Mutating a minibinder against GreA

The target was transcription elongation factor GreA from Bacillaceae.

Target sequence: MLEVIKLNNQQKYYLTDEQKNQRQARLEEIINIELPKNAEEIERAKAQGDLSENAEYDAAKEHQAKLYKEKTELENLLNNAIIIKENESNDKVEIGHSVTIEWSDGKTEVIKLLGYGNGKTEISIDSPLGSSLIGKRINDSVIIEAPIGRLQLKVLEIN

Starting binder sequence: LEELARRAKRLAEMMIKEVDDPDLKRVLRKAVRLINRVIAGKLSGREVANSPTAHALMYFYINSGDKDLRDLLKALAQLIEQMAEED

Here is the predicted structure of the unmutated complex.
Amino acid sequence: MLEVIKLNNQQKYYLTDEQKNQRQARLEEIINIELPKNAEEIERAKAQGDLSENAEYDAAKEHQAKLYKEKTELENLLNNAIIIKENESNDKVEIGHSVTIEWSDGKTEVIKLLGYGNGKTEISIDSPLGSSLIGKRINDSVIIEAPIGRLQLKVLEIN
Amino acid sequence: LEELARRAKRLAEMMIKEVDDPDLKRVLRKAVRLINRVIAGKLSGREVANSPTAHALMYFYINSGDKDLRDLLKALAQLIEQMAEED
């Protein structure tokens, strides 16, 4: 069996200003709104009696655990974030751009280049595809080395 | 050839258990089915390497920012390429 080990202590997070603001806003919502509301839910459930058989209390405690987990994840993300300025010019592919590409078979795709991506419509600049596109111009041809062969694309549009 | 195919099958089956992406799971299951046909003598290793399934694995590789996933996909792709060379 192959051993799969992730080195999660060394991850860097590349965020635009917009992404940072969104995550900061969610963190503030958890701290200032959701956790206080959840604390009220817990206190109301406790007032109803026997904690050992209190489904409302159990649900509120589970919700609390989820909120603290999300809070910690957001704090880690924001504390380890490298802020990347979005380029106002569309003359070269940069992080934050939406890029239209044409594969050698004629198929076209639109992808958003980000510091963190879903591997589908949002492509990380750390991926082979994302890293190959950074710095390219409209009409540039790009070759991407893959284990079985080479893939070729052309940059059609940068937005 | 059969030895390479069995190694490729084991790796793909392990990956199916470990990955979370249902689209990748589906492609890996297709890969296992093709590899089983190679083991049964009903398909060549070159046909697997040239398949739409192998092409799909290349896209998962180039689109992923996860190095551990890329390493697994690379290992599987290399076994498939070796199967094609021994065919």
């Amino acid at each position: 069996m192959l051993e799969v080990i992730k080195l999660n202590n060394q991850q860097k997070y590349y965020l635009t200003d917009e992404q940072k603001n969104q995550r900061q806003a969610r963190l503030e919502e958890i701290i200032n709104i959701e956790l206080p509301k959840n604390a009220e839910e817990i206190e109301r459930a406790k007032a109803q009696g026997d904690l050992s058989e209190n489904a409302e209390y159990d649900a509120a405690k589970e919700h609390q655990a989820k909120l603290y987990k999300e809070k910690t994840e957001l704090e880690n993300l924001l504390n380890n974030a490298i802020i990347i300025k979005e380029n106002e010019s569309n003359d070269k592919v940069e992080i934050g751009h939406s890029v239209t590409i044409e594969w050698s078979d004629g198929k076209t795709e639109v992808i958003k280049l980000l510091g963190y991506g879903n591997g589908k419509t949002e492509i990380s600049i750390d991926s082979p595809l994302g890293s190959s596109l950074i710095g390219k111009r409209i009409n540039d041809s790009v070759i991407i080395e893959a284990p079985i062969g080479r893939l070729q694309l052309k940059v059609l549009e940068i937005n | 050839l059969e030895e390479l195919a069995r190694r490729a099958k084991r790796l793909a089956e392990m990956m199916i258990k470990e990955v979370d992406d249902p689209d990748l799971k589906r492609v890996l299951r297709k890969a296992v089915r093709l590899i089983n046909r190679v083991i049964a003598g009903k398909l060549s290793g070159r046909e697997v390497a040239n398949s739409p399934t192998a092409h799909a694995l290349m896209y998962f590789y180039i689109n992923s920012g996860d190095k551990d996933l890329r390493d697994l996909l690379k290992a599987l792709a290399q076994l498939i390429e070796q199967m094609a060379e021994e065919d």

Every structure and binding outcome described here was predicted by computation, and none was measured.

The first variant changed R to N at binder position 70, which presumably made it inferior to the starting design. From helix 5, the arginine had rested against the target's P128. Asparagine hardly reached that proline, probably because it is shorter, and the start remained the incumbent, the best design so far.

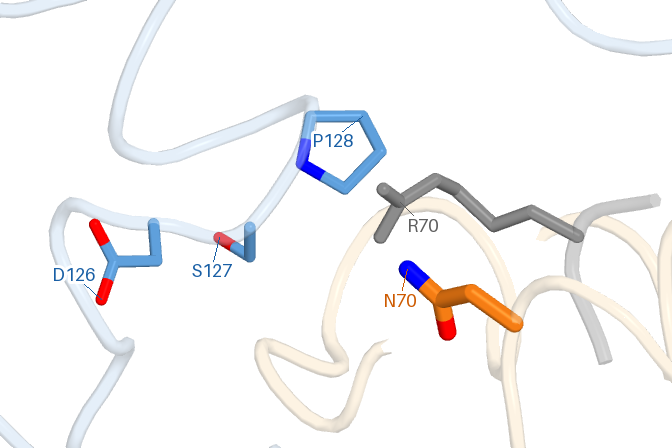
R to N at position 70 near target D126, S127 and P128, with the old side chain gray, the new one orange and target residues blue. Only one of the repeated predictions is pictured each time, with dashes for its possible hydrogen bonds; the text goes by what most predictions agree on, which may be fewer bonds.

Changing I to W at position 62 and N to G at position 63 made the predicted interaction far weaker. In helix 4, I62 had nestled among target W103, P128, L129, I144 and L151, while N63 hydrogen-bonded to the backbone of target G119. The variant could not be placed reliably, but tryptophan may have crowded the pocket, and glycine left no side chain for that bond.

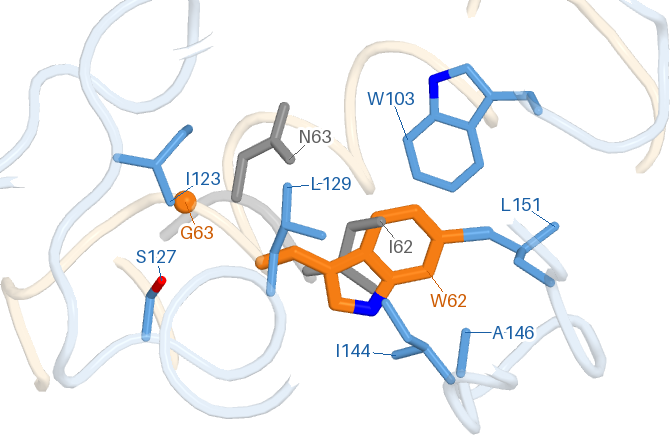
I to W at position 62 and N to G at position 63, with target W103, I123 and L129.

With D to E at position 23 and S to T at position 64, modelled binding was weaker than the incumbent's. D23, in helix 2, had formed a salt bridge with target K120, and the loop residue S64 had only grazed target S127 and P128. Both mutations were conservative, and without a trustworthy pose the loss went unexplained.

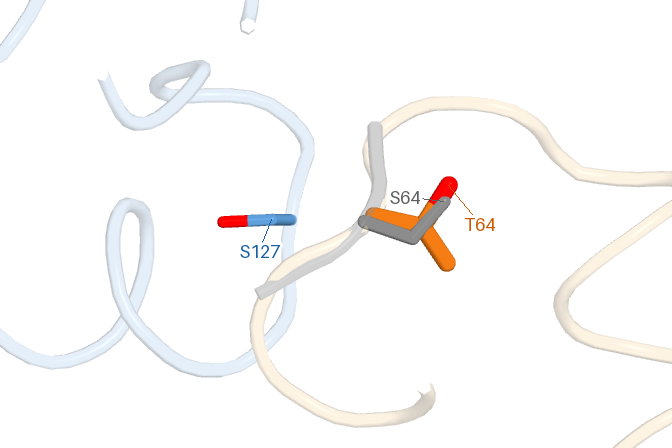
S to T at position 64, beside target S127.

For I to N at position 62 alone, the computed verdict was far worse binding. No dependable pose emerged, but a polar amide would plausibly be a poor match for the hydrophobic pocket that isoleucine had filled.

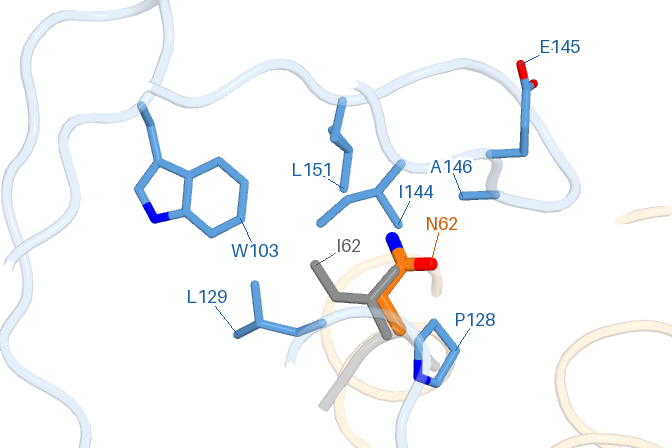
I to N at position 62, overlaid on the incumbent's pose near target W103, L129 and I144.

Mutating Y to M at position 61 and D to Y at position 68 presumably left the binder far inferior to the incumbent. Y61 had lain against target P128 and P147, and D68, in helix 5, against target K6. Aromatic rings stack well on prolines, so losing that ring may have hurt, though the new contacts were uncertain and neither mutation was tried alone.

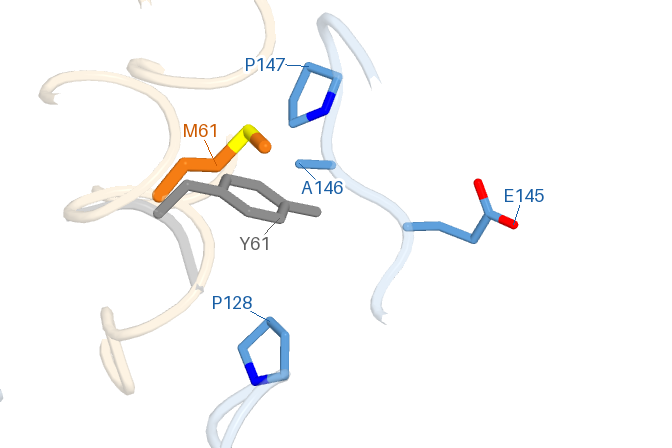
Y to M at position 61, overlaid on the incumbent's pose near target P128 and P147.

Relative to the incumbent, M to I at position 58 with Y to W at position 59 weakened the predicted interaction. On helix 4, M58 had touched target A146, I148 and L151, and Y59 had met target W103. Branching or extra bulk may have fitted poorly, but the placement was too uncertain to tell.

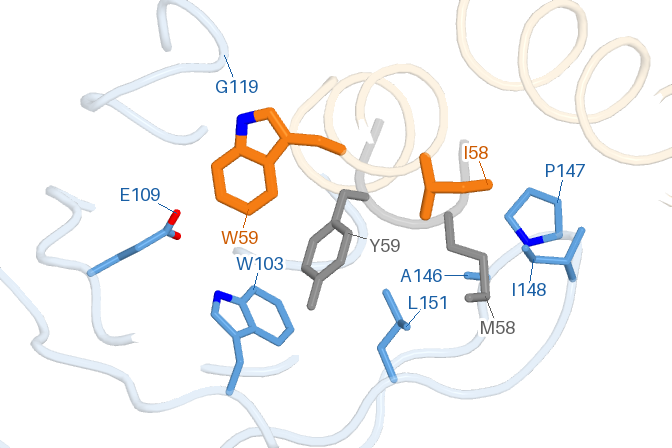
M to I at position 58 and Y to W at position 59, with target W103, I148 and L151.

With I to F at position 62 and D to F at position 68, binding was expected to be far weaker, and the modelled position was unreliable. As with tryptophan, a ring may have been too large for isoleucine's pocket, although replacing the aspartate beside target K6 could also have contributed.

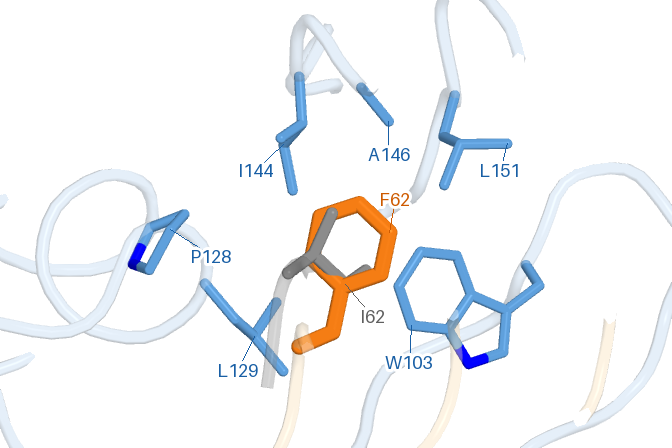
I to F at position 62, among target W103, L129, I144 and L151.

After D to V at position 23 and A to G at position 77, predicted binding worsened. Valine could not keep the salt bridge to target K120, and glycine removed the helix 5 methyl group that had touched target P147 and I148. The new arrangement was unclear, as was each mutation's share of the loss.

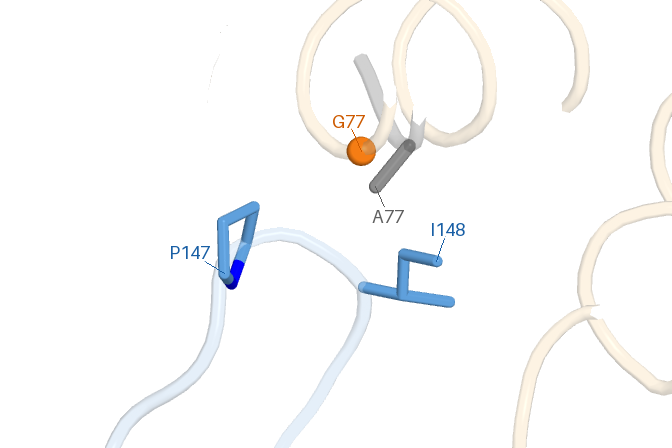
A to G at position 77, beside target P147 and I148.

Changing E to K at position 13 presumably left the binder on par with the incumbent. Neither side chain made lasting contact with the target from this helix 1 site, which probably explained the tolerance. The starting design stayed in place.

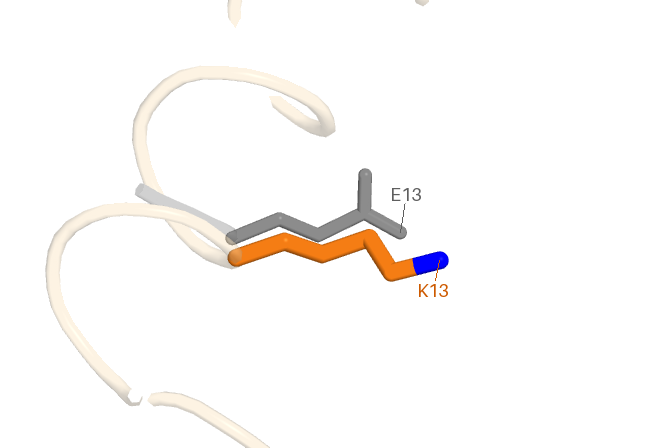
E to K at position 13, with no target residue near enough to draw.

Mutating M to D at position 58 made the predicted interaction far stronger. Aspartate gave up methionine's contact with target L151 but stayed against A146 and I148, and it added hydrogen bonds to the backbone of I148 and G149. A carboxylate readily accepts bonds from exposed backbone NH groups, so it likely anchored this target loop. The variant became the incumbent.

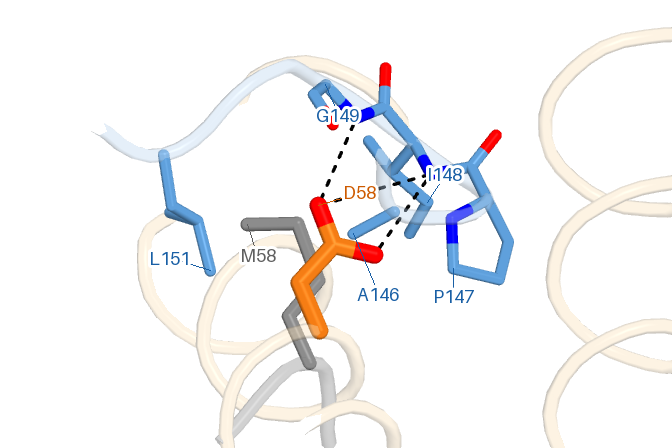
M to D at position 58, with target A146, I148 and G149.

With I to M at position 62, computed binding was far weaker than for the new incumbent. Methionine kept the backbone hydrogen bond to target L129 and most pocket contacts, trading P128 for A146. That small shift hardly explained so large a loss, though a flexible chain may have filled the pocket less snugly than a branched one.

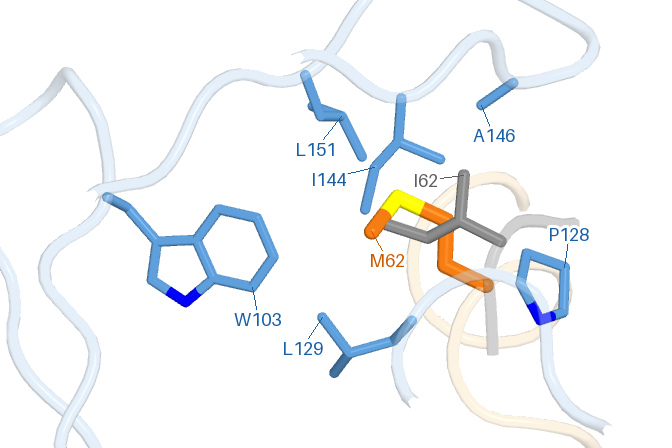
I to M at position 62, among target P128, L129 and A146.

For N to K at position 63 with E to V at position 81, the predicted verdict was improved binding. Lysine lost the hydrogen bond to target G119 but still lay against G119 and I123, adding contact with L129 and a salt bridge to E109. In helix 5, valine settled onto target I148, which glutamate had only brushed. Either charge pairing or hydrophobic contact could have helped, and both mutations were carried forward.

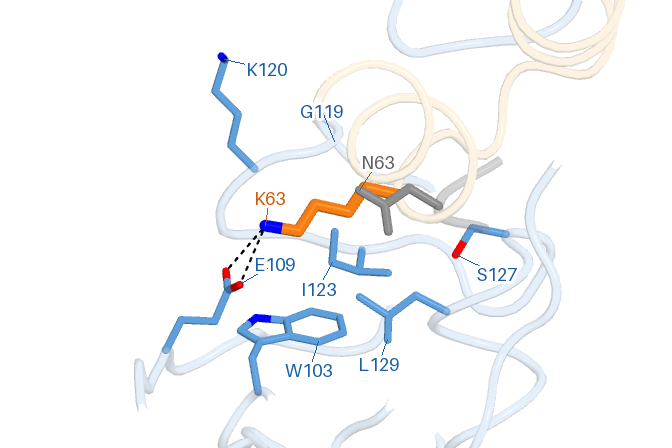
N to K at position 63, with target E109, G119, I123 and L129.

Together, Y to I at position 61 and I to M at position 62 presumably made the binder far inferior to the incumbent. Tyrosine had spanned target P128, A146 and P147, whereas isoleucine reached only P147. Methionine gained target A146 but no longer packed against W103 or L129. Elsewhere, binder K74 left target P147, and new contacts with target I148 and K120 apparently did not compensate.

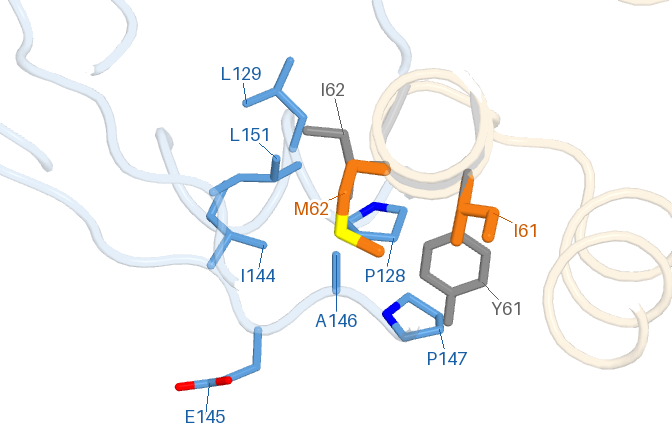
Y to I at position 61 and I to M at position 62, with target P128, L129 and P147.

Relative to the incumbent, Y to M at position 59 with A to G at position 77 strengthened the modelled interaction. Methionine kept tyrosine's contacts with target W103 and L151, while glycine barely met P147 and I148. Binder A54 and L57 now reached target I148, and binder H55 reached target L151, suggesting that the smaller side chains let helix 4 settle closer. Both mutations entered the incumbent, their separate effects unknown.

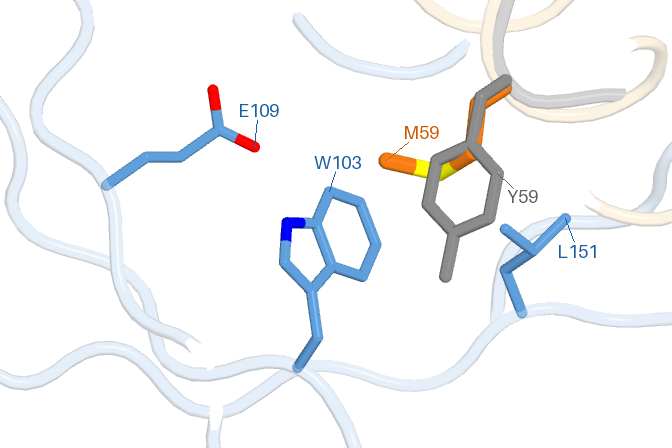
Y to M at position 59, beside target W103 and L151.

With A to L at position 49 and L to S at position 73, predicted binding was weaker. Both sites had been at the fringe of the interface. Now L49, in helix 3, touched target I148, and S73, in helix 5, touched P147 and I148. Binder L76 also reached I148, but binder L57, D58 and Y61 lost contact with target I148, L151 and A146, respectively, so the gains may have come at helix 4's expense.

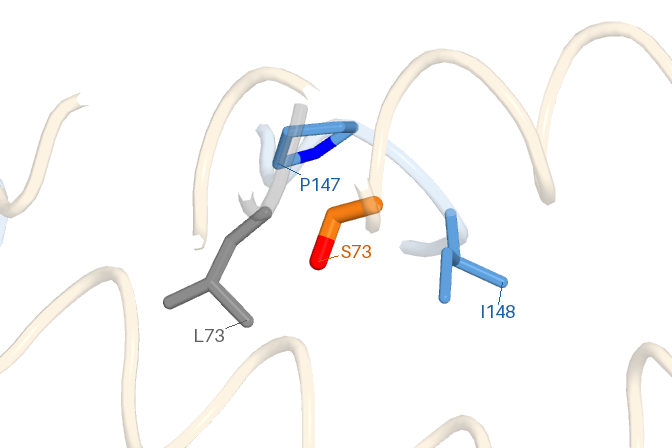
L to S at position 73, beside target P147 and I148.

After G to A at position 77 and V to W at position 81, computed binding worsened. Alanine regained target P147 and I148, and tryptophan hydrogen-bonded to their backbone while staying against I148. However, binder H55 and D58 parted from target L151, and binder L57 from I148. Extra bulk on helix 5 may have propped helix 4 away.

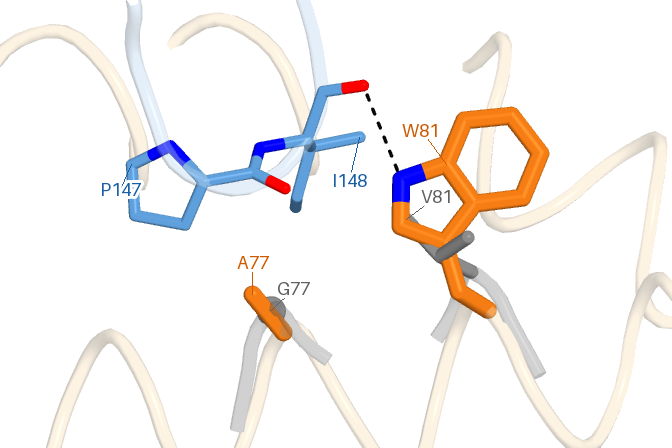
G to A at position 77 and V to W at position 81, with target P147 and I148.

Changing K to E at position 63 and G to S at position 77 presumably made the binder inferior to the incumbent. Glutamate replaced the salt bridge to target E109 with a likely repulsion and packed only against I123. Serine pressed on target P147 and I148 more than glycine had. Binder D21 also lost its salt bridge to target K120, and some helix 4 packing disappeared, so either mutation could have been responsible.

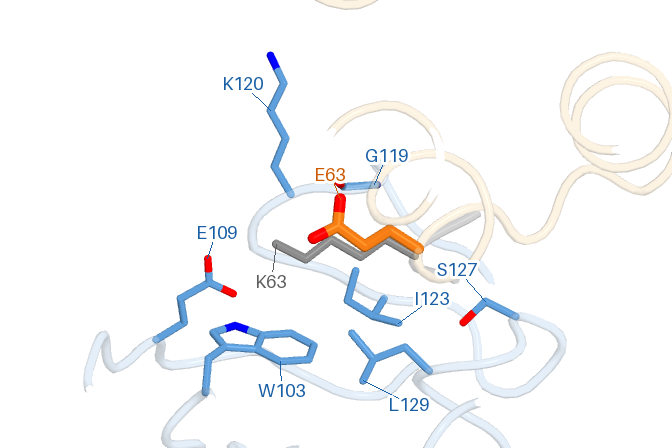
K to E at position 63, with target E109 and I123.

Mutating M to I at position 59 and I to V at position 62 made the predicted interaction neither stronger nor weaker, and the incumbent stayed. Isoleucine preserved methionine's contacts with target W103 and L151. Valine lost W103 but kept the rest of the pocket, while binder H55 slipped off target L151. Valine branches like isoleucine, which may explain why it was tolerated.

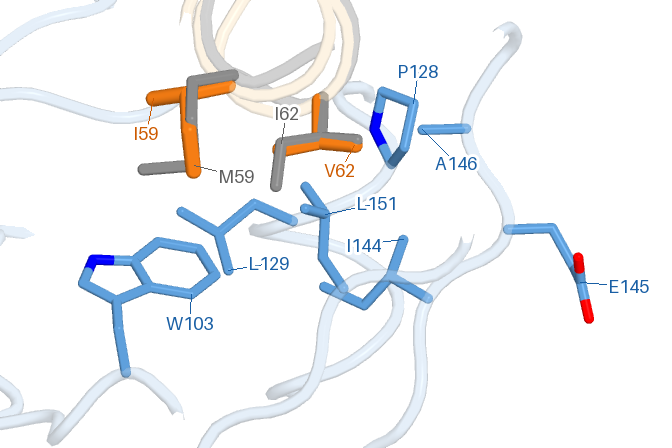
M to I at position 59 and I to V at position 62, with target W103, L129 and L151.

The best design overall carried D58, M59, K63, G77 and V81. Its interface was confidently modelled, and it was predicted to bind far better than the start.

Final binder sequence: LEELARRAKRLAEMMIKEVDDPDLKRVLRKAVRLINRVIAGKLSGREVANSPTAHALDMFYIKSGDKDLRDLLKALGQLIVQMAEED

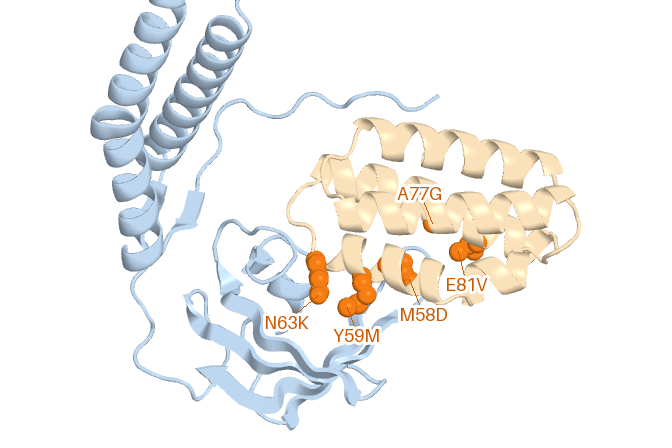
The final complex, with the target pale blue, the binder pale orange and side chains that differ from the start as orange spheres.

Against this target, the predictions favored an interface centered on binder helix 4. Position 62 called for a compact, branched hydrophobic residue in the pocket around target L129, I144 and L151. Aspartate at 58, bonding to the backbone of target I148 and G149, gave the only gain traceable to a single mutation. Evidence from paired mutations supported tyrosine at 61 against the target's prolines, methionine or isoleucine at 59 against W103, and lysine at 63 opposite E109.

Around that core, the predictions favored arginine at 70 on target P128 and, less certainly, aspartate at 23 near target K120, with glycine at 77 and valine at 81 beside target I148. They argued against asparagine, methionine or aromatic rings at 62, a negative charge at 63, and extra packing on target P147 and I148 that cost helix 4 its contacts.